# Two helices on a β-sheet: a minibinder for an NTF2 family protein

The starting design is an 81-residue helical minibinder, modelled against a nuclear transport factor 2 (NTF2) family protein from Streptomycetaceae, or possibly one domain of it. Nothing here is measured: the structures and all effects on binding are a prediction model's presumably reasonable guesses.

Target sequence: MKTWTEQPAEADVEDTVRRYFEHLRARRIPEAEQLVDHTYTSVRHVLESLWSGSVEADGIVDGEESPFTAGEWERDFSWLDELALADFSWGHTGSHVYVTITYHERVIEVALSFWIKPTDAGWHLSGPATLW

Starting binder: SRSELIEEKASAAAEIYAETGSIEAMVDLLEEFTDFEGRRRVFYALHRAVKRLSGGAKTSKEVYDLLDEVQAEIVRRRAAQ

Predicted starting complex, target first:
Amino acid sequence: MKTWTEQPAEADVEDTVRRYFEHLRARRIPEAEQLVDHTYTSVRHVLESLWSGSVEADGIVDGEESPFTAGEWERDFSWLDELALADFSWGHTGSHVYVTITYHERVIEVALSFWIKPTDAGWHLSGPATLW
Amino acid sequence: SRSELIEEKASAAAEIYAETGSIEAMVDLLEEFTDFEGRRRVFYALHRAVKRLSGGAKTSKEVYDLLDEVQAEIVRRRAAQ
């Protein structure tokens, strides 16, 4: 697990979140799991949420043809290249961050929220929570 | 259980906010949850409750920003003790 000896600067956390997404895009799941503690979620849940939010942002509804069909995300992770981390919005205390994600410049219907967890071993990134 | 208490308090706080608009009144119900796990769990339970009660009137980001104010008030009260 990636840890910091002191509470990390916002830029260091943002870099870590970007690296987390790079690992997801490349299907390097164990590497992604070394950057973020998924105690309360899973990489599968994160990916399913991002997929569902991207479908909603694309405007495709049930019964219409969609490039984001169920099960397709598992075969090819290239759809993650169509997503951008558009903004990092930090909480007042510096303990949590809200990540706005876009599909082709449209905000998707889910955001990711990370918390910086203090432990006896140092600080590490916890989450992400999916916020709808 | 602690999980049930958190959900109960988050629901009550969301209802008080809908009635009063008062962050202080919300924090009165939530201030005991000061440890990391408590604050994190309350945050997300509250996000769900406020978002649901808004009936689609608030975005996920707008609710997040409100709850950031709640967290800041909890921290301010703890520092003042």
């Amino acid at each position: 697990m990636k840890t910091w000896t002191e509470q990390p600067a916002e830029a260091d956390v943002e870099d870590t979140v970007r690296r987390y997404f790079e690992h997801l895009r490349a299907r390097r799941i164990p590497e992604a799991e070394q950057l973020v503690d998924h105690t309360y979620t899973s990489v599968r849940h994160v990916l399913e949420s991002l997929w569902s939010g991207s479908v909603e942002a694309d405007g495709i509804v049930d019964g219409e043809e969609s490039p984001f069909t169920a099960g397709e995300w598992e075969r090819d992770f290239s759809w993650l290249d169509e997503l951008a981390l558009a903004d990092f919005s930090w909480g007042h205390t510096g303990s949590h961050v809200y990540v706005t994600i876009t599909y082709h410049e449209r905000v998707i219907e889910v955001a990711l929220s990370f918390w910086i967890k203090p432990t006896d071993a140092g600080w590490h990134l916890s989450g992400p929570a999916t916020l709808w | 259980s602690r999980s049930e208490l958190i959900e109960e308090k988050a629901s009550a706080a969301a209802e008080i906010y809908a009635e009063t608009g008062s962050i202080e009144a919300m924090v009165d119900l939530l201030e005991e949850f000061t440890d990391f796990e408590g604050r994190r769990r309350v945050f997300y339970a509250l996000h769900r409750a406020v978002k649901r009660l808004s009936g689609g009137a608030k975005t996920s980001k707008e609710v997040y920003d409100l709850l950031d104010e709640v967290q800041a008030e909890i921290v301010r009260r703890r520092a003042a003790q």

The binder lays helices 3 and 4 across the target's strands and adjoining loops. On helix 3, F36, R40, F43 and Y44 gather around target W115, while H47 and K51 reach target L131 and W132. On helix 4, S60, K61 and Y64 meet target Y98, and D68 and V75 lie along the loop from target G91 to T93.

Each step makes one mutation in the binder and is compared with the parent sequence, meaning the best design so far.

## Around target H96, Y98 and the C-terminus

Step 1 is Y64H. Binder Y64, on helix 4, packs against target H96 and Y98 and hydrogen-bonds to H96. Predicted affinity decreases sharply, and the model cannot place the variant with confidence. Histidine is aromatic but smaller and more polar than tyrosine, so it may cover these target rings poorly.

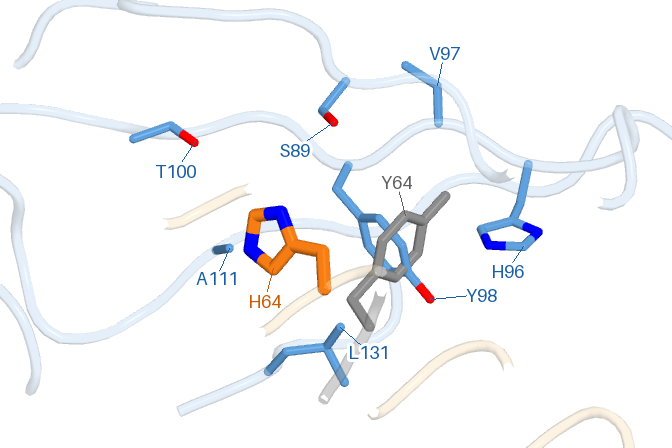
Y64H near target H96, V97 and Y98, with the old side chain gray, the new one orange and target residues blue. The close-ups each come from a single predicted structure, whose polar contacts are dashed; some don't hold up in repeat predictions, and the text doesn't count them.

Step 2, H47W, enlarges a helix 3 residue that rests against target L131. The calculation strongly disfavors it. No reliable pose emerges, so the reason is a guess: tryptophan normally suits a leucine neighbor, but its double ring may not fit here.

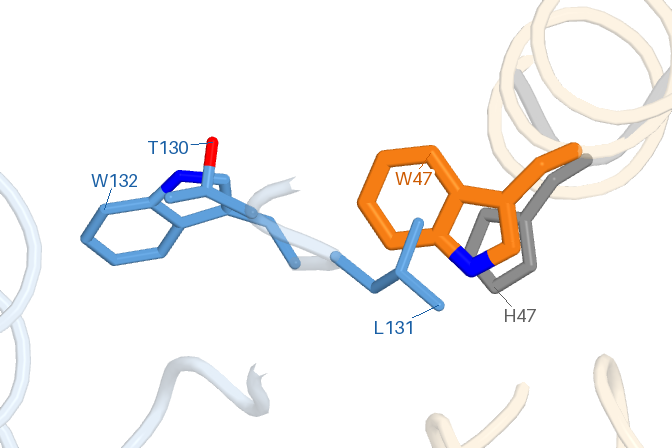
H47W overlaid on the parent's pose, beside target T130, L131 and W132.

Step 3 is K51M. Further along helix 3, the lysine donates a hydrogen bond to the backbone of target W132, the last residue in the chain. The variant comes out far behind in the prediction, and its placement is uncertain. Methionine has a similar reach but no charged amino group, which suggests that the polar tip matters.

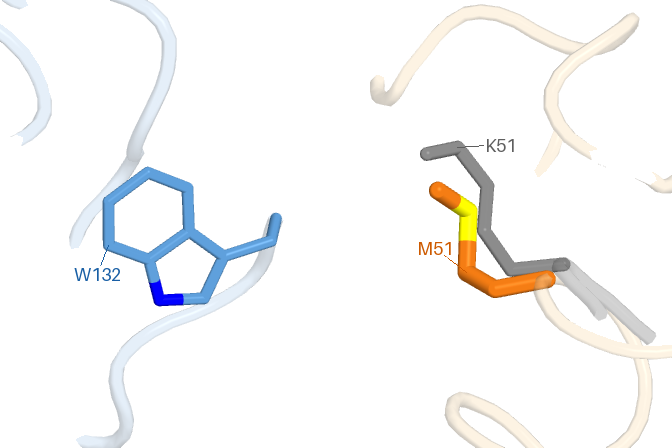
K51M overlaid on the parent's pose, beside target W132.

Step 4, Y64F, removes only the hydroxyl from the tyrosine that meets target H96 and Y98. Predicted affinity is essentially unchanged, and the parent stays. F64 packs against target H96, V97 and Y98 without the hydrogen bond, while binder D68 stops packing against H96. The six-membered ring appears to matter more than its hydroxyl.

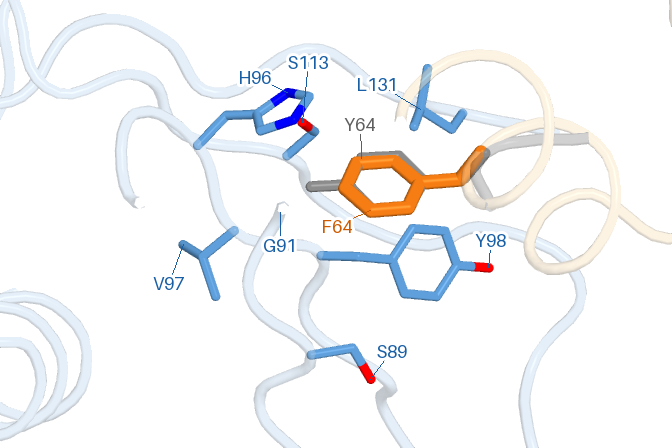
Y64F among target H96, V97, Y98 and L131.

## The target's H92 loop and W115 strand

Step 5 is A72M, at a helix 4 alanine that only grazes target H92. It is computed to be highly unfavorable, and no dependable binding mode is found. The space beside this loop may be too tight for a long side chain.

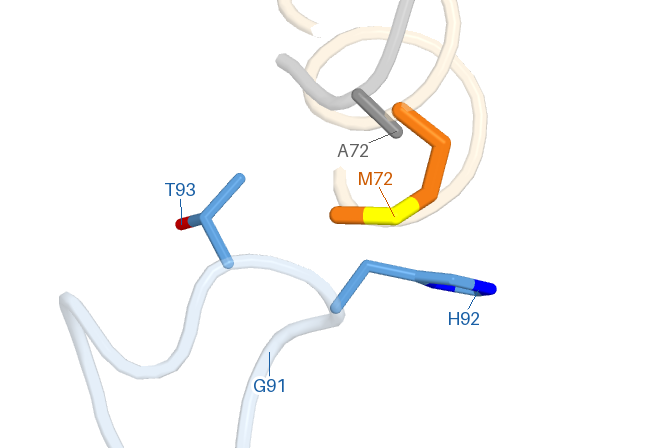
A72M overlaid on the parent's pose, next to target G91, H92 and T93.

In step 6, F36R replaces a helix 3 ring that lies along target W115, I116, K117 and P118. The variant is far inferior by the score, and the model settles on no clear arrangement. Arginine probably gives up flat, nonpolar packing, and it would also bring a positive charge close to target K117.

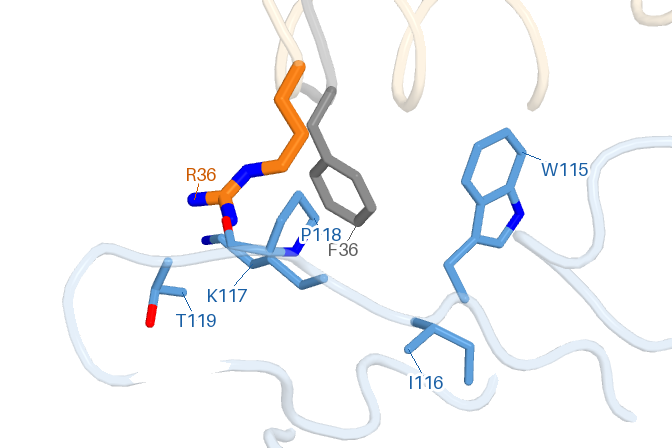
F36R overlaid on the parent's pose, along target W115, I116, K117 and P118.

Step 7 is Q71F, on helix 4, where the glutamine packs against target W115. Predicted affinity increases, and Q71F joins the parent sequence. Yet F71 makes no persistent contact with the target. Elsewhere, binder Y44 gains a hydrogen bond to target H96 and stops packing against target S113. Binder Y64 trades its bond to target H96 for one to the target G91 backbone, and binder F36 leaves target I116. The ring may help by settling the binder's helices against each other, but the contacts do not establish a cause.

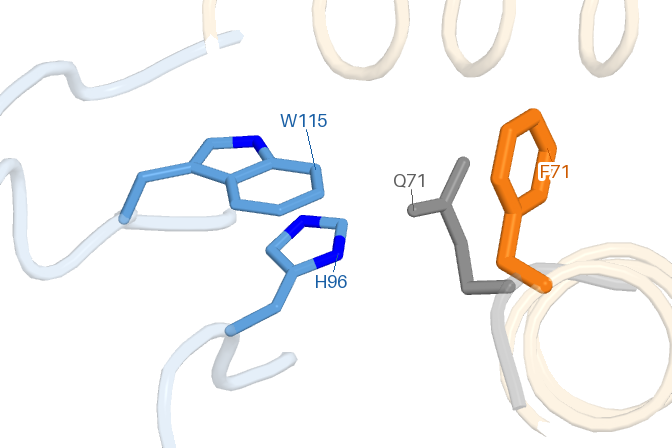
Q71F near target H96 and W115.

Step 8, F36A, trims away the ring that now touches target W115, K117 and P118. This comes out far behind the new parent in the prediction. A36 has no lasting hold on the target, binder E37 loses target Y40, and binder Y64 loses its bond to target G91. Since alanine adds no charge, lost ring packing is the simplest explanation shared by both mutations at position 36.

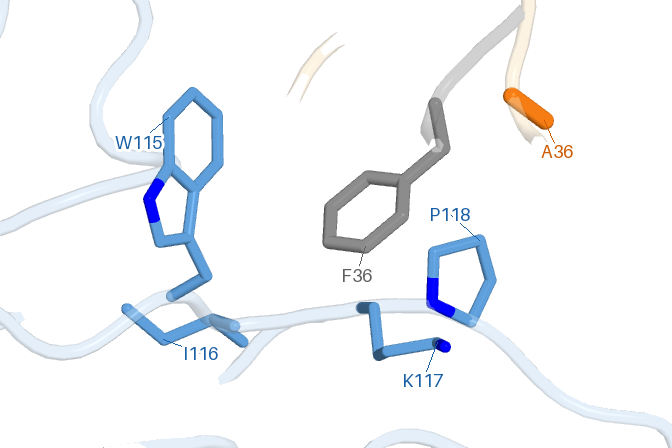
F36A beside target W115, I116, K117 and P118.

Step 9, R40E, reverses the charge of a helix 3 residue that packs against target Y40 and W115. The calculation favors it, and the parent sequence now carries Q71F+R40E. Binder E40 still touches target W115, and it adds a salt bridge to target K117 and a hydrogen bond to target S126. An acid plausibly suits this lysine and hydroxyl better than arginine does.

The neighbors adjust as well. Binder R41 takes over the packing on target Y40, binder Y44 returns to target S113, and binder K51 packs against target W132. Binder F36 slips off target W115, and the hydrogen bonds gained in step 7 disappear.

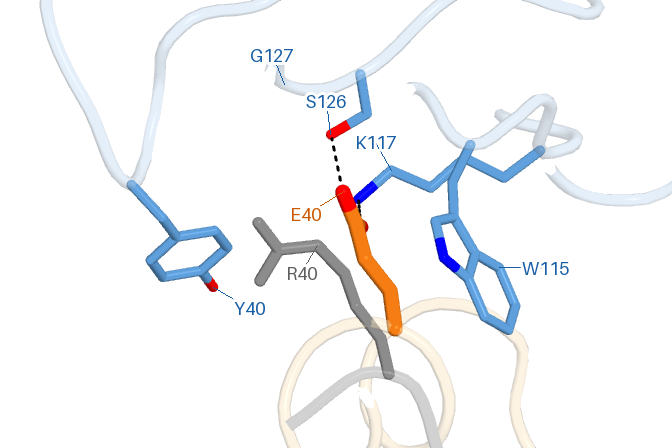
R40E among target Y40, W115, K117 and S126.

## Helix 4 along target G91 to Y98

Step 10 is Y64R. In the current parent, Y64 packs against target H96 and Y98, and hydrogen-bonds to H96 and to the backbone of H96 and V97. Predicted affinity drops steeply, with no trustworthy pose to inspect. Arginine can stack on aromatic rings, but a flexible, charged chain seems a poor substitute for a rigid ring here.

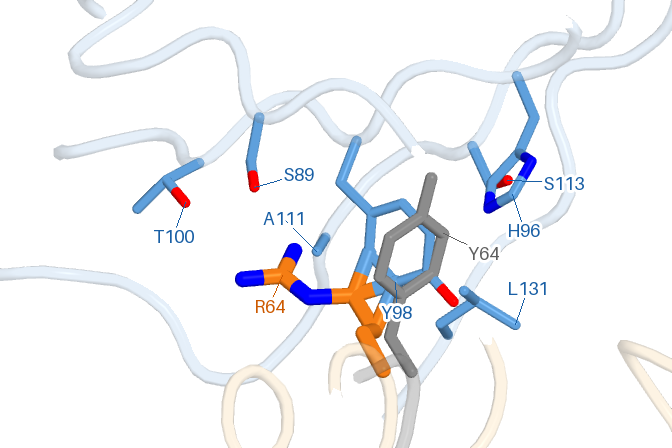
Y64R near target H96, Y98 and L131.

Step 11 repeats Y64H in the Q71F+R40E background, replacing the same tyrosine at target H96, V97 and Y98. It is again computed to be very unfavorable. This time the contacts can be read: H64 packs against target H96 and Y98 without the tyrosine's hydrogen bonds, and binder Y44 loses packing and a hydrogen bond at target S113. Phenylalanine also lacks a hydroxyl and is tolerated in step 4, so histidine's smaller, more polar ring is the likelier problem.

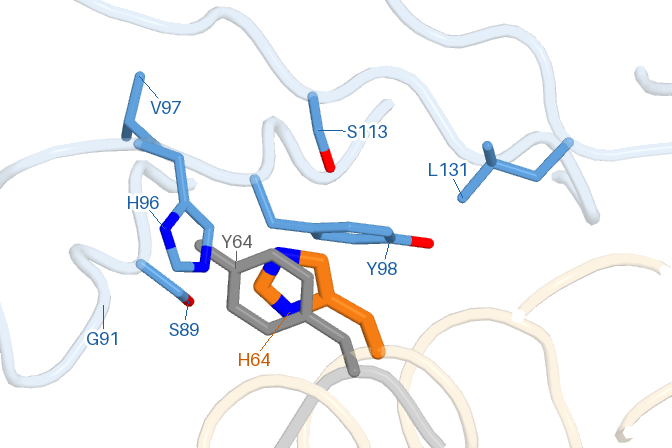
Y64H with target H96, V97, Y98 and S113.

Step 12, A72S, adds a hydroxyl to the alanine, which now packs against target H92. The variant comes out level in the prediction and is not adopted. S72 only brushes target H92 and T93, and binder S60 loses its bond to the target L131 backbone. Taken with A72M, this suggests that small size matters more than polarity at this spot.

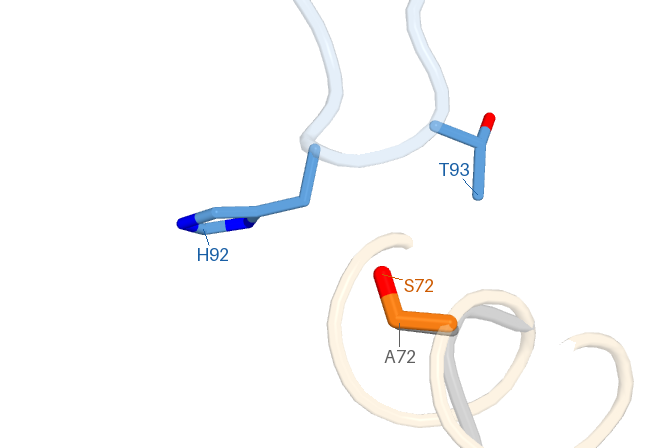
A72S beside target H92 and T93.

Step 13, Y64N, puts a short amide in place of the ring that packs against target H96 and Y98. The calculation heavily disfavors it and leaves the binding mode unresolved. Asparagine can form hydrogen bonds but offers little packing surface, which fits the apparent need for a six-membered aromatic ring.

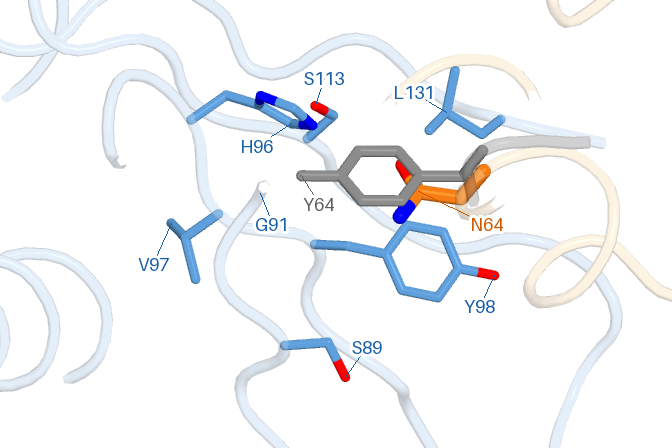
Y64N near target H96, V97 and Y98.

## The loops at target Y40 and T93

Step 14 is E37Y. This helix 3 glutamate packs against target Y40 and hydrogen-bonds to it. The result is neutral by the score, so E37 remains. Y37 finds no stable partner on the target, binder F36 comes away from target K117 and P118, and binder K51 loses its bond to target W132. The contacts do not explain why these losses cost so little, a reason not to treat any one contact as essential.

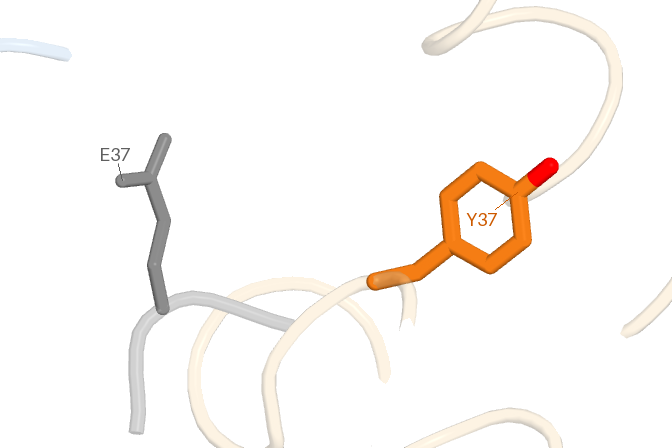
E37Y with the old binder overlaid on the new pose, and no target residue close enough to be drawn.

Step 15, V75T, swaps a methyl for a hydroxyl in the helix 4 residue that sits against target T93. Predicted affinity decreases. T75 keeps that contact but gains no hydrogen bond to the target. The shapes are nearly identical, so the cost may come from placing a polar group at a nonpolar contact.

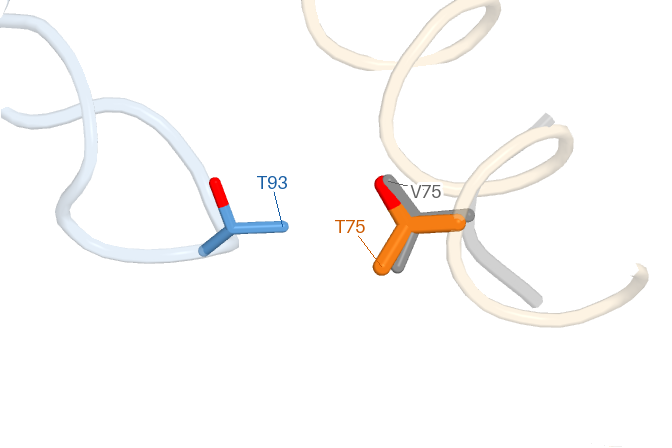
V75T against target T93.

Step 16 is E37F, again replacing the glutamate bonded to target Y40. The variant is inferior by the score. Like Y37, F37 does not engage the target consistently, and binder F36 again leaves target K117 and P118. Binder Y44 also loses a hydrogen bond to target S113. Tyrosine's hydroxyl may make an exposed ring more tolerable, though the contacts leave the difference unclear.

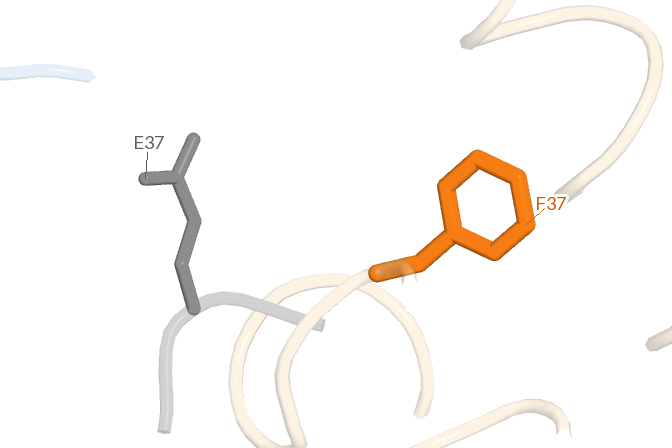
E37F with the old binder overlaid on the new pose, and no target residue near enough to appear.

## Across the target's strands

Step 17 is Y44E. This helix 3 tyrosine packs against target S113, W115, A129 and L131, and hydrogen-bonds to S113 and W115. The mutation is computed to be strongly unfavorable. E44 keeps only the target A129 contact and forms new hydrogen bonds to target T130. Binder H47 picks up target W132, but binder S60 loses its contacts with target L131 and W132, and binder E37 loses its bond to target Y40. The new polar contacts probably cannot make up for a ring that spans a largely nonpolar patch.

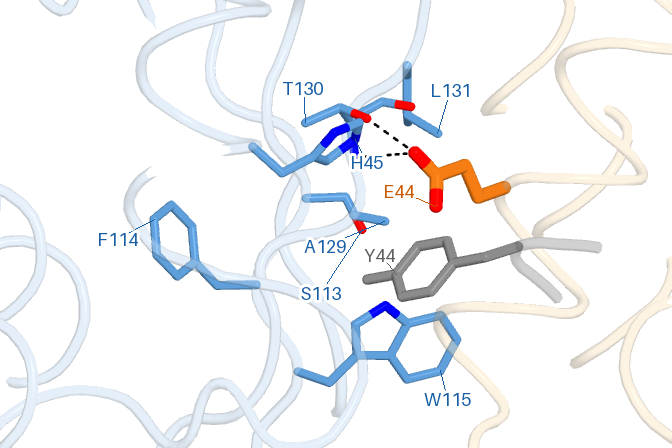
Y44E among target S113, W115, A129, T130 and L131.

Step 18 is K61R, on helix 4. The lysine packs against target Y98 and hydrogen-bonds to it through its own backbone. Predicted affinity holds about steady, and the parent is kept. R61 preserves these contacts and adds a hydrogen bond to target S89. That bond may be too exposed to water to add much.

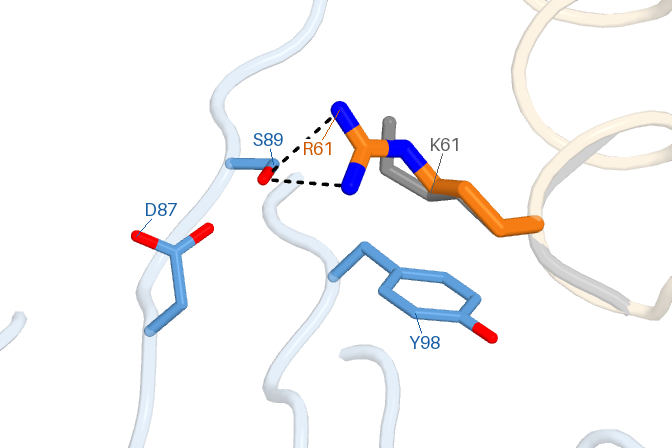
K61R near target D87, S89 and Y98.

## The design and its interface

The best design overall carries Q71F+R40E. It comes out far ahead of the starting design in the prediction, and its interface is modelled with confidence.

Final binder: SRSELIEEKASAAAEIYAETGSIEAMVDLLEEFTDFEGRERVFYALHRAVKRLSGGAKTSKEVYDLLDEVFAEIVRRRAAQ

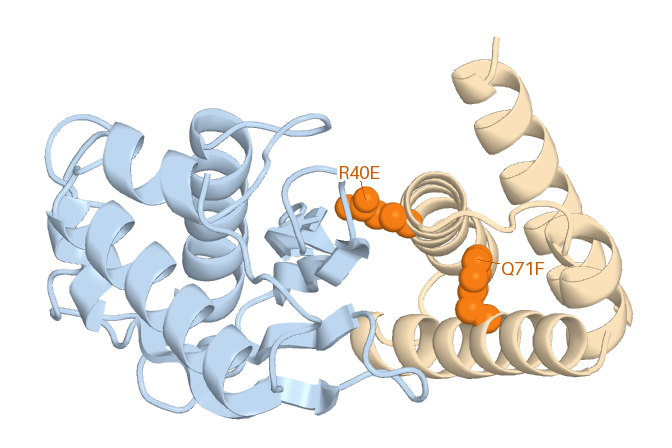
The final complex, with the target pale blue, the binder pale orange, and the changed side chains E40 and F71 as orange spheres.

The predictions favor aromatic rings at the binder positions that carry this interface. F36 sits by target K117, P118 and W123, and Y44 spans target S113, W115, A129 and L131. Position 64, against target H96 and Y98, takes tyrosine or, in the starting background, phenylalanine. Every small, polar or charged replacement tried at these positions is strongly disfavored.

Around those rings, the calculation favors glutamate at binder position 40, facing target K117 and S126, and lysine at 51, by the target's C-terminus. It prefers phenylalanine to glutamine at 71, apparently through an indirect effect, and valine to threonine at 75. Binder position 61 accepts lysine or arginine, and 37 does as well with glutamate as with tyrosine, but less well with phenylalanine. Binder F43, S60 and D68 also touch the target but remain untested.

The predictions argue against added bulk at binder positions 47 and 72: histidine does far better than tryptophan at the first, and alanine or serine far better than methionine at the second. They also argue against giving up ring packing for new hydrogen bonds, since an extra bond does not by itself raise predicted affinity.